The surface that the starting nanobody covered was a patch of helices and adjoining loops on a MerR-like DNA binding protein from Bacillota, mixing aromatic and aliphatic side chains with several charged ones. All structures and binding effects described here were predicted by computation, and none was measured.

The target sequence, possibly one domain of the full protein, was: MSKHITNYKPEDFAGLLNVSVKTLQRWDRDKILIAKRTPTDRRYYTYDQYLEFKGVTNDSNTKNNSC

The starting nanobody (VHH) sequence was: QVQLVESGGGLVQAGGSLRLSCAVSGRTSSIVWTGWFRQAPGKEREFVAGIFKRGGTKYVADSAKGRFTISRDNAKNSVYLQMDSLKPEDTALYYCAALSYSYDESSGKWVASEYWGQGTQVTVSS

The predicted pose of the binder on its target:
Amino acid sequence: MSKHITNYKPEDFAGLLNVSVKTLQRWDRDKILIAKRTPTDRRYYTYDQYLEFKGVTNDSNTKNNSC
Amino acid sequence: QVQLVESGGGLVQAGGSLRLSCAVSGRTSSIVWTGWFRQAPGKEREFVAGIFKRGGTKYVADSAKGRFTISRDNAKNSVYLQMDSLKPEDTALYYCAALSYSYDESSGKWVASEYWGQGTQVTVSS
């Protein structure tokens, strides 16, 4: 259970951030949040990209309240 | 809310330099990304450069690589675009943009919001 299962399809990542898939596509096109690509050129997103959004907010609260 | 105020635009000769500033005020703790876009007359708005707050990750558009540098001063809540080796093709209205990510009590979810400045004109003469 120590595996990092952190890759998200665009629909799942959009739901995680409460934005539309079209918003994610625009952000990728505009280089705001660049999607990763599989060898078959399909877009996916990572947990680290999610943390760019979530981690900033958690850091502003407390350092020890991350669990 | 978040407010963005750009400054530093103006008229400059080709080969010259300008430094654009974007001062961010209001609920700045929710800002996760700040960046620059530009729009020349008759063209679509295009990305220039952006920087994430947490890790300081930067991206600069291919058209500006090697000439433009984005940086952030967290103490001043400001983001800067240093523009060197300017060309007439860089003439455009430059917009600061910011992406906020915060908890929305009415929906009970985290929500991303986009904010834009009014723009600052950069004109590069030959």

Residues were numbered sequentially along each chain, without an antibody numbering scheme. Each trial was made from the best design so far, called the parent, and compared with it.

Trial 1 put tyrosine in place of Trp110 and arginine in place of Val111, both in the binder's CDR3. The tryptophan had rested on the target's Lys54 and Thr57, while the valine had only grazed its Leu17 and Asn18. Predicted affinity increased, and the pair was carried forward. Tyr110 formed a backbone hydrogen bond with the target's Asn18, which Arg111 merely brushed. The new bond may have helped secure the loop, but the gain could not be assigned to either substitution alone.

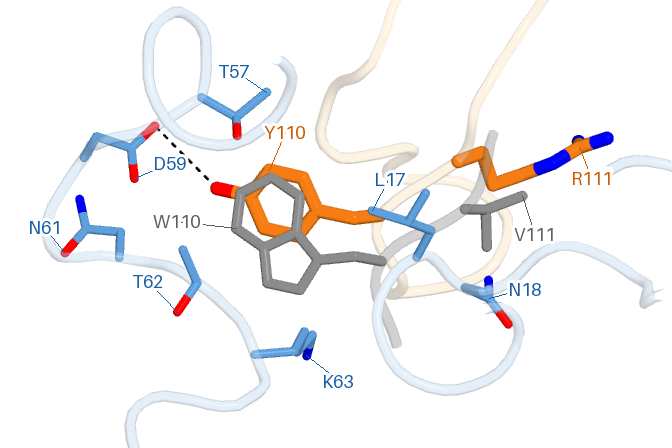
Tyrosine in place of Trp110 and arginine in place of Val111 near the target's Leu17, Asn18 and Thr57, with old side chains gray, new ones orange and target residues blue. The close-ups each come from a single predicted structure, whose polar contacts are dashed; the text counts only contacts that most of the models share.

In trial 2, glutamine stood in place of Leu99, a CDR3 residue that had packed against the target's Trp27 and Phe53. The variant scored far below the parent and was dropped. No reliable bound arrangement emerged. A polar amide was probably a poor match for two aromatic rings that had been covered by hydrocarbon.

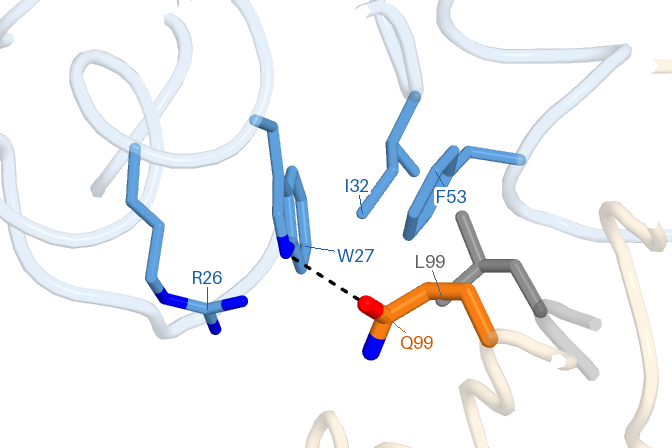
Glutamine in place of Leu99, with the target's Trp27, Ile32 and Phe53.

Trial 3 tested leucine in place of Val32 in CDR1, where the valine had lain against the target's Phe53. This was predicted to impair binding severely, so valine stayed. The binder's placement became uncertain. Since both residues are hydrophobic, the likely difficulty was shape: leucine reaches farther and branches farther from the backbone.

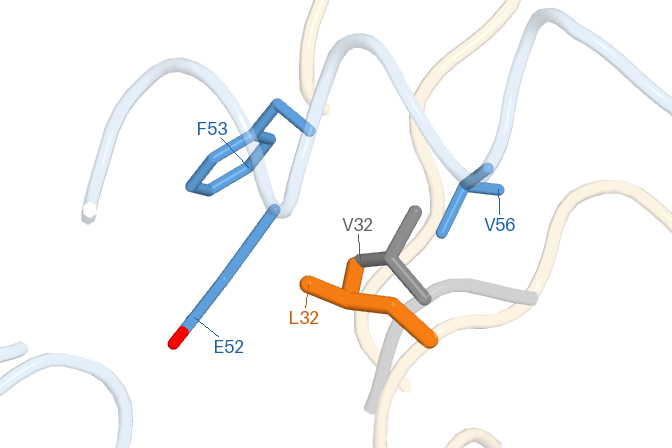
Leucine in place of Val32, with the target's Glu52, Phe53 and Val56.

Trial 4 combined histidine in place of Phe52 in CDR2 with tyrosine in place of Gly108 in CDR3. The phenylalanine had packed on the target's Leu33 and Glu52, and the glycine had made no lasting contact. Together they were predicted to be deleterious, and neither was kept. His52 traded that packing for a hydrogen bond to the backbone of the target's Ile32, while Tyr108 found no steady partner. The binder's Phe37 lost the target's Ile32 and its Arg54 lost Leu51, although Tyr101 and Tyr110 gained contact with the target's Lys54. Lost nonpolar packing may have outweighed the new bond, but the two substitutions were not separated.

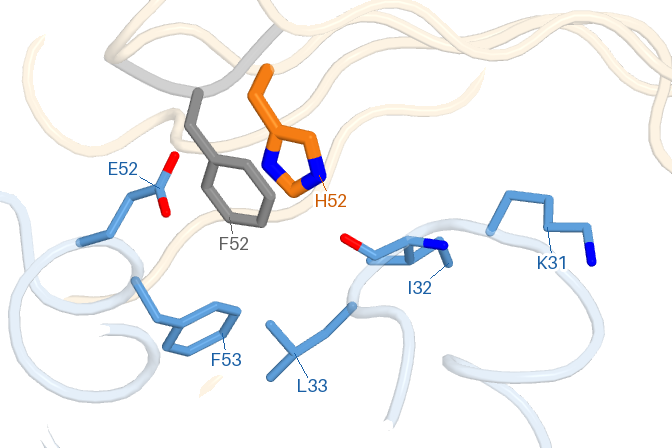
Histidine in place of Phe52, with the target's Ile32, Leu33 and Glu52.

Trial 5 introduced arginine in place of Gly108, the CDR3 glycine with no steady hold on the target. Predicted affinity was essentially unchanged, and the parent stood. The arginine did not engage the target either, which probably explained the small effect. Elsewhere, the binder's Tyr110 picked up the target's Lys54, and its Arg54 let go of the target's Glu52.

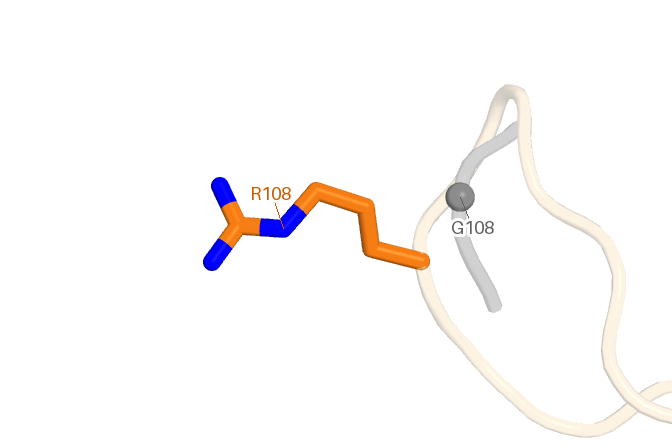
Arginine in place of Gly108, with the old binder laid onto the new pose and no target residue near enough to draw.

Lysine in place of the same unengaged Gly108 followed in trial 6. It was predicted to be neutral and was not adopted. Like arginine, lysine made no persistent contact, suggesting that this position could accommodate a long, positive side chain but had little to offer it.

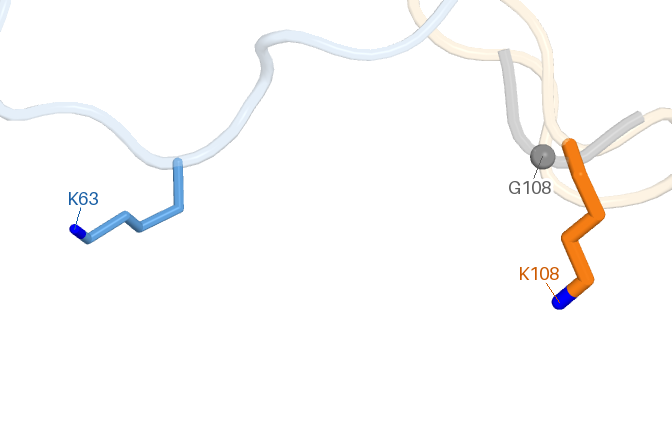
Lysine in place of Gly108, with the target's Lys63.

Trial 7 placed histidine in place of Tyr101, whose ring had sat against the target's Leu17 and Phe53 from its position in CDR3. Predicted affinity fell sharply, and the substitution was discarded. The complex could not be modelled with confidence. Histidine's smaller, more polar ring presumably covered these hydrophobic side chains less well.

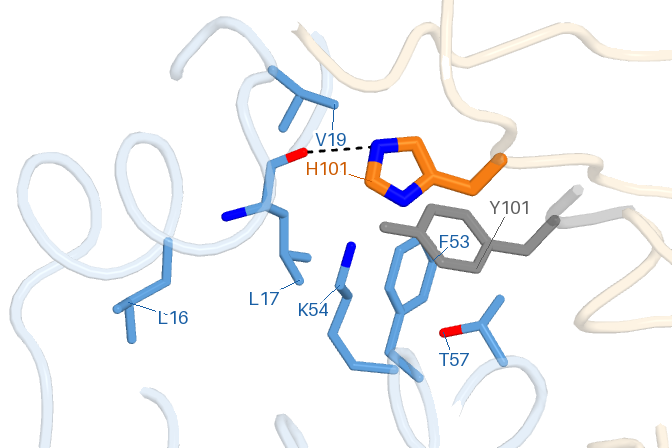
Histidine in place of Tyr101, with the target's Leu16, Leu17, Phe53 and Thr57.

For trial 8, the binder carried phenylalanine in place of Leu99, the CDR3 residue that met the target's Trp27 and Phe53. It scored far below the parent, which was retained. There was no dependable pose to inspect. Taken with the glutamine result, this suggested that the site needed leucine's size and shape as well as its nonpolar character, and that a rigid ring did not fit.

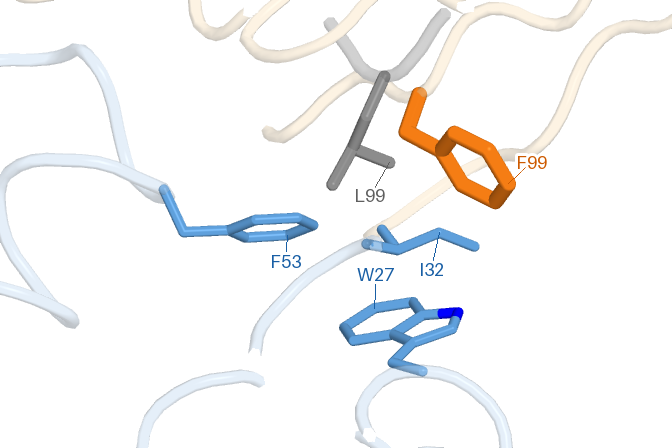
Phenylalanine in place of Leu99, with the target's Trp27, Ile32 and Phe53.

Trial 9 used valine in place of Tyr101, the binder's contact with the target's Leu17 and Phe53. The substitution was predicted to be strongly deleterious and was set aside. Again the binder had no well-defined placement. Valine is nonpolar but was probably too short to span the surface that tyrosine had covered.

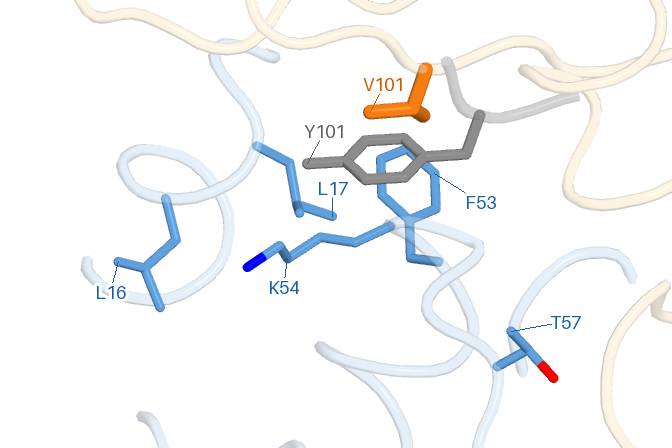
Valine in place of Tyr101, with the target's Leu16, Leu17, Phe53 and Thr57.

Trial 10 moved to CDR2, with asparagine in place of Arg54. In the parent, this arginine had lain along the target's Leu51, Glu52 and Gly55. Predicted affinity decreased, so the parent was kept. Asn54 held on to only the target's Gly55, while the binder's Tyr101 gained contact with the target's Lys54. A short polar side chain may have been unable to replace the packing supplied by arginine's hydrocarbon stem.

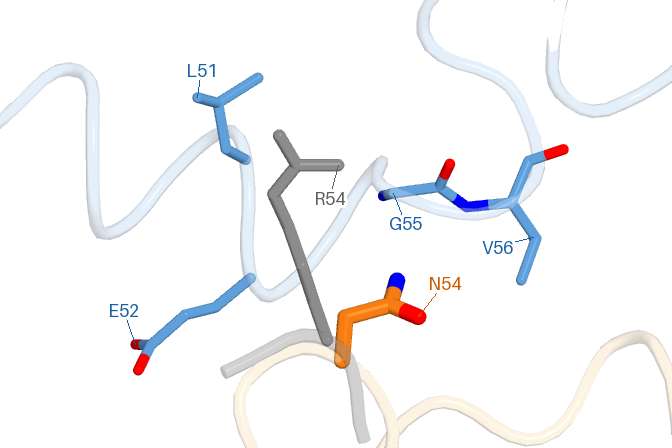
Asparagine in place of Arg54, with the target's Leu51, Glu52 and Gly55.

In trial 11, aspartate was tried in place of Tyr101, the CDR3 ring lying on the target's Leu17 and Phe53. A large loss of affinity was predicted, and tyrosine remained. No trustworthy pose was obtained. Aspartate would bring a charge to a hydrophobic patch, and the histidine, valine and aspartate results together pointed to a need for a large aromatic side chain.

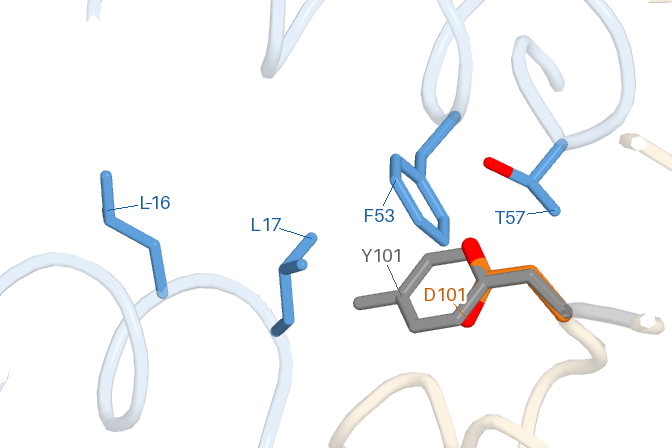
Aspartate in place of Tyr101, with the variant laid onto the earlier design's pose beside the target's Leu16, Leu17, Phe53 and Thr57.

Trial 12 set aspartate in place of Tyr59 in CDR2, where the tyrosine had leaned on the target's Lys31 and Ile34. This was predicted to impair binding greatly and went no further. The model gave no convincing arrangement of the complex. Although a carboxylate could in principle pair with the lysine, the ring's cover of the lysine stem and the isoleucine apparently mattered more.

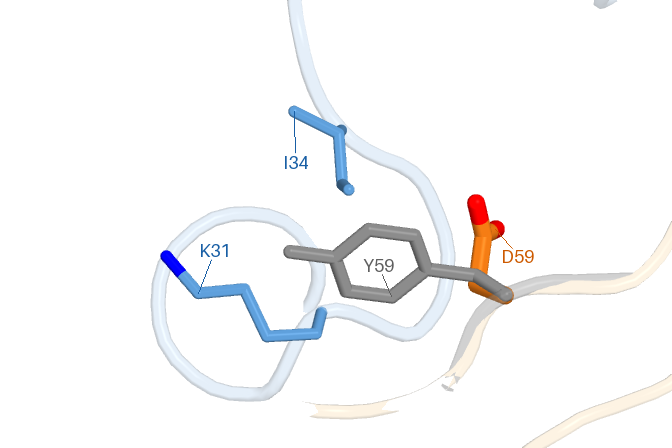
Aspartate in place of Tyr59, with the variant laid onto the earlier design's pose beside the target's Lys31 and Ile34.

Trial 13 had lysine in place of Arg111, a CDR3 residue that had only skimmed the target's Asn18. The variant scored level with the parent, and arginine was retained. Lysine touched Asn18 just as lightly, so this marginal position seemed not to distinguish between the two positive side chains.

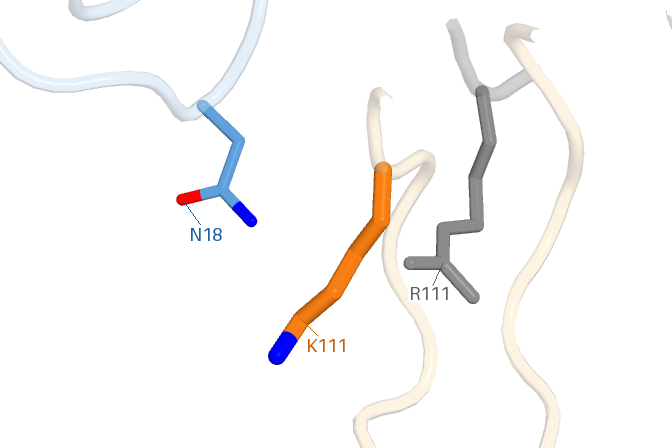
Lysine in place of Arg111, with the target's Asn18.

Trial 14 examined leucine in place of Tyr103, a CDR3 residue without a stable target contact. Predicted affinity rose, and this variant became the parent. Leu103 made no steady contact either, but the interface shifted around it. The binder's Val32, Leu99 and Tyr101 gained packing on the target's Glu52, Ile32 and Lys54, respectively. Meanwhile the binder's Arg54 left the target's Gly55, and hydrogen bonds from the binder's Thr57 to Glu52 and from Tyr110 to Asn18 disappeared. An indirect effect on the loop was possible, but the contacts did not clearly explain the gain.

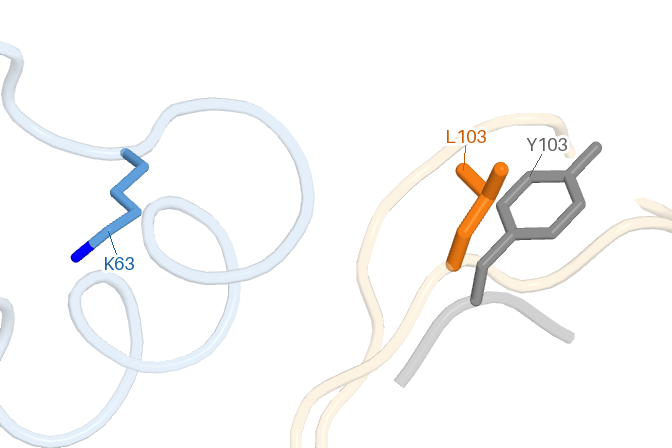
Leucine in place of Tyr103, with the target's Lys63.

Trial 15 put valine in place of Arg54 in CDR2, which by then packed on the target's Leu51 and Glu52. The substitution was predicted to be beneficial and was carried forward. Val54 rested on the target's Glu52 and Gly55, and the neighbouring binder residue, Gly55, gained a backbone hydrogen bond to Glu52. A positive charge thus appeared unnecessary here. Unlike asparagine in an earlier parent, the compact nonpolar valine preserved packing on Glu52, and it may have let the loop settle closer.

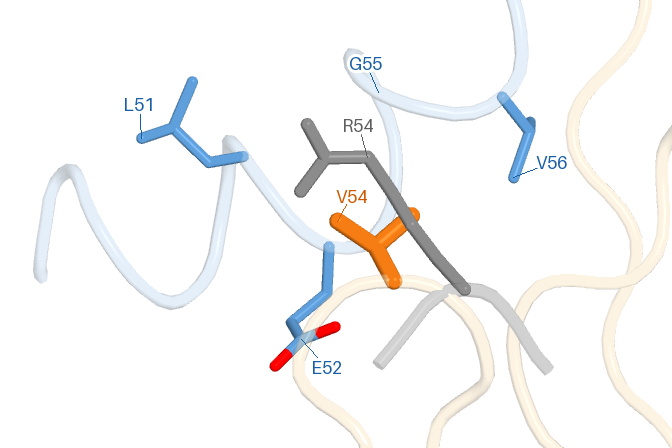
Valine in place of Arg54, with the target's Leu51, Glu52 and Gly55.

In trial 16, serine went in place of Gly55 in the binder's CDR2, whose backbone had been hydrogen bonded to the target's Glu52. This was predicted to improve binding, and it joined the parent. Ser55 kept the backbone bond and added a side-chain bond to the same glutamate, a plausible source of the gain because a small hydroxyl group suits a carboxylate. The binder's Tyr101 moved its hydrogen bond from the backbone of the target's Leu16 to that of Leu17, and exchanged packing on Lys54 for Val56. Tyr110 recovered its backbone bond to the target's Asn18, while Leu99 lost contact with the target's Ile32.

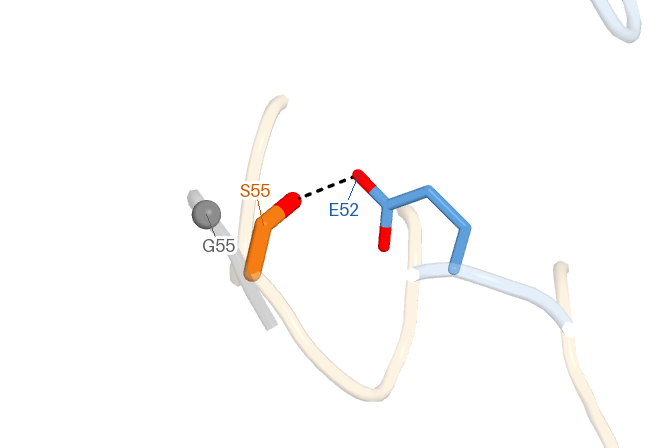
Serine in place of the binder's Gly55, with the target's Glu52.

Trial 17 tested phenylalanine in place of Glu114 in CDR3. The glutamate had formed a salt bridge with the target's Arg26 and a hydrogen bond with its Trp27. Predicted affinity stayed about the same, and glutamate was kept. Phe114 gave up both polar interactions and packed on the target's Ile32, so nonpolar contact may have roughly compensated for them.

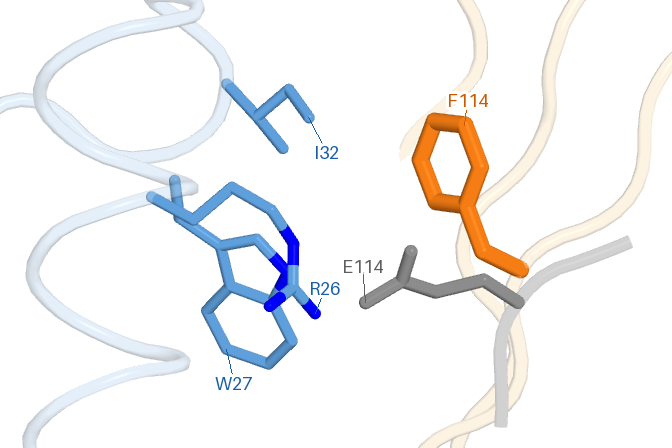
Phenylalanine in place of Glu114, with the target's Arg26, Trp27 and Ile32.

The best design overall came from trial 16. It carried Val54, Ser55, Leu103, Tyr110 and Arg111, scored far above the starting nanobody and had a confidently predicted interface.

Its sequence was: QVQLVESGGGLVQAGGSLRLSCAVSGRTSSIVWTGWFRQAPGKEREFVAGIFKVSGTKYVADSAKGRFTISRDNAKNSVYLQMDSLKPEDTALYYCAALSYSLDESSGKYRASEYWGQGTQVTVSS

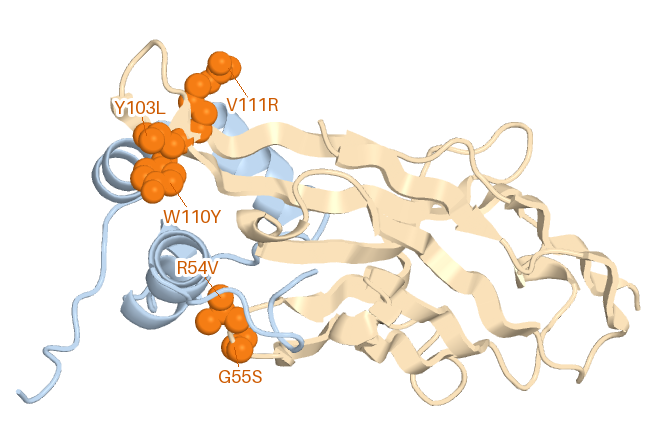
The whole final complex, with the target pale blue, the binder pale orange and side chains that differ from the start as orange spheres.

The predictions favored a closely fitted hydrophobic centre around the target's Phe53, with the neighbouring Trp27 and Leu17. On the binder, this meant a small branched valine at 32, leucine at 99 and a large aromatic tyrosine at 101. They also favored keeping Tyr59 over the target's Lys31 and Ile34 and, less certainly, Phe52 against Leu33 and Glu52. The binder's Trp33, Phe37, Phe47 and Ala112 added packing on the target's Trp27 to Ile32 stretch but were never varied.

Around that centre, the target's Glu52 was best served by a compact nonpolar residue at binder position 54 and a small hydrogen bond donor at 55. Leu103 was preferred for unclear reasons, and Tyr110 with Arg111 was supported only as a pair. Position 108 tolerated arginine or lysine without predicted benefit, as did 111 with lysine and 114 with phenylalanine. The changes to avoid were extra bulk at 32 or 99, a polar side chain at 99, a smaller or charged residue at 101, aspartate at 59 and asparagine at 54.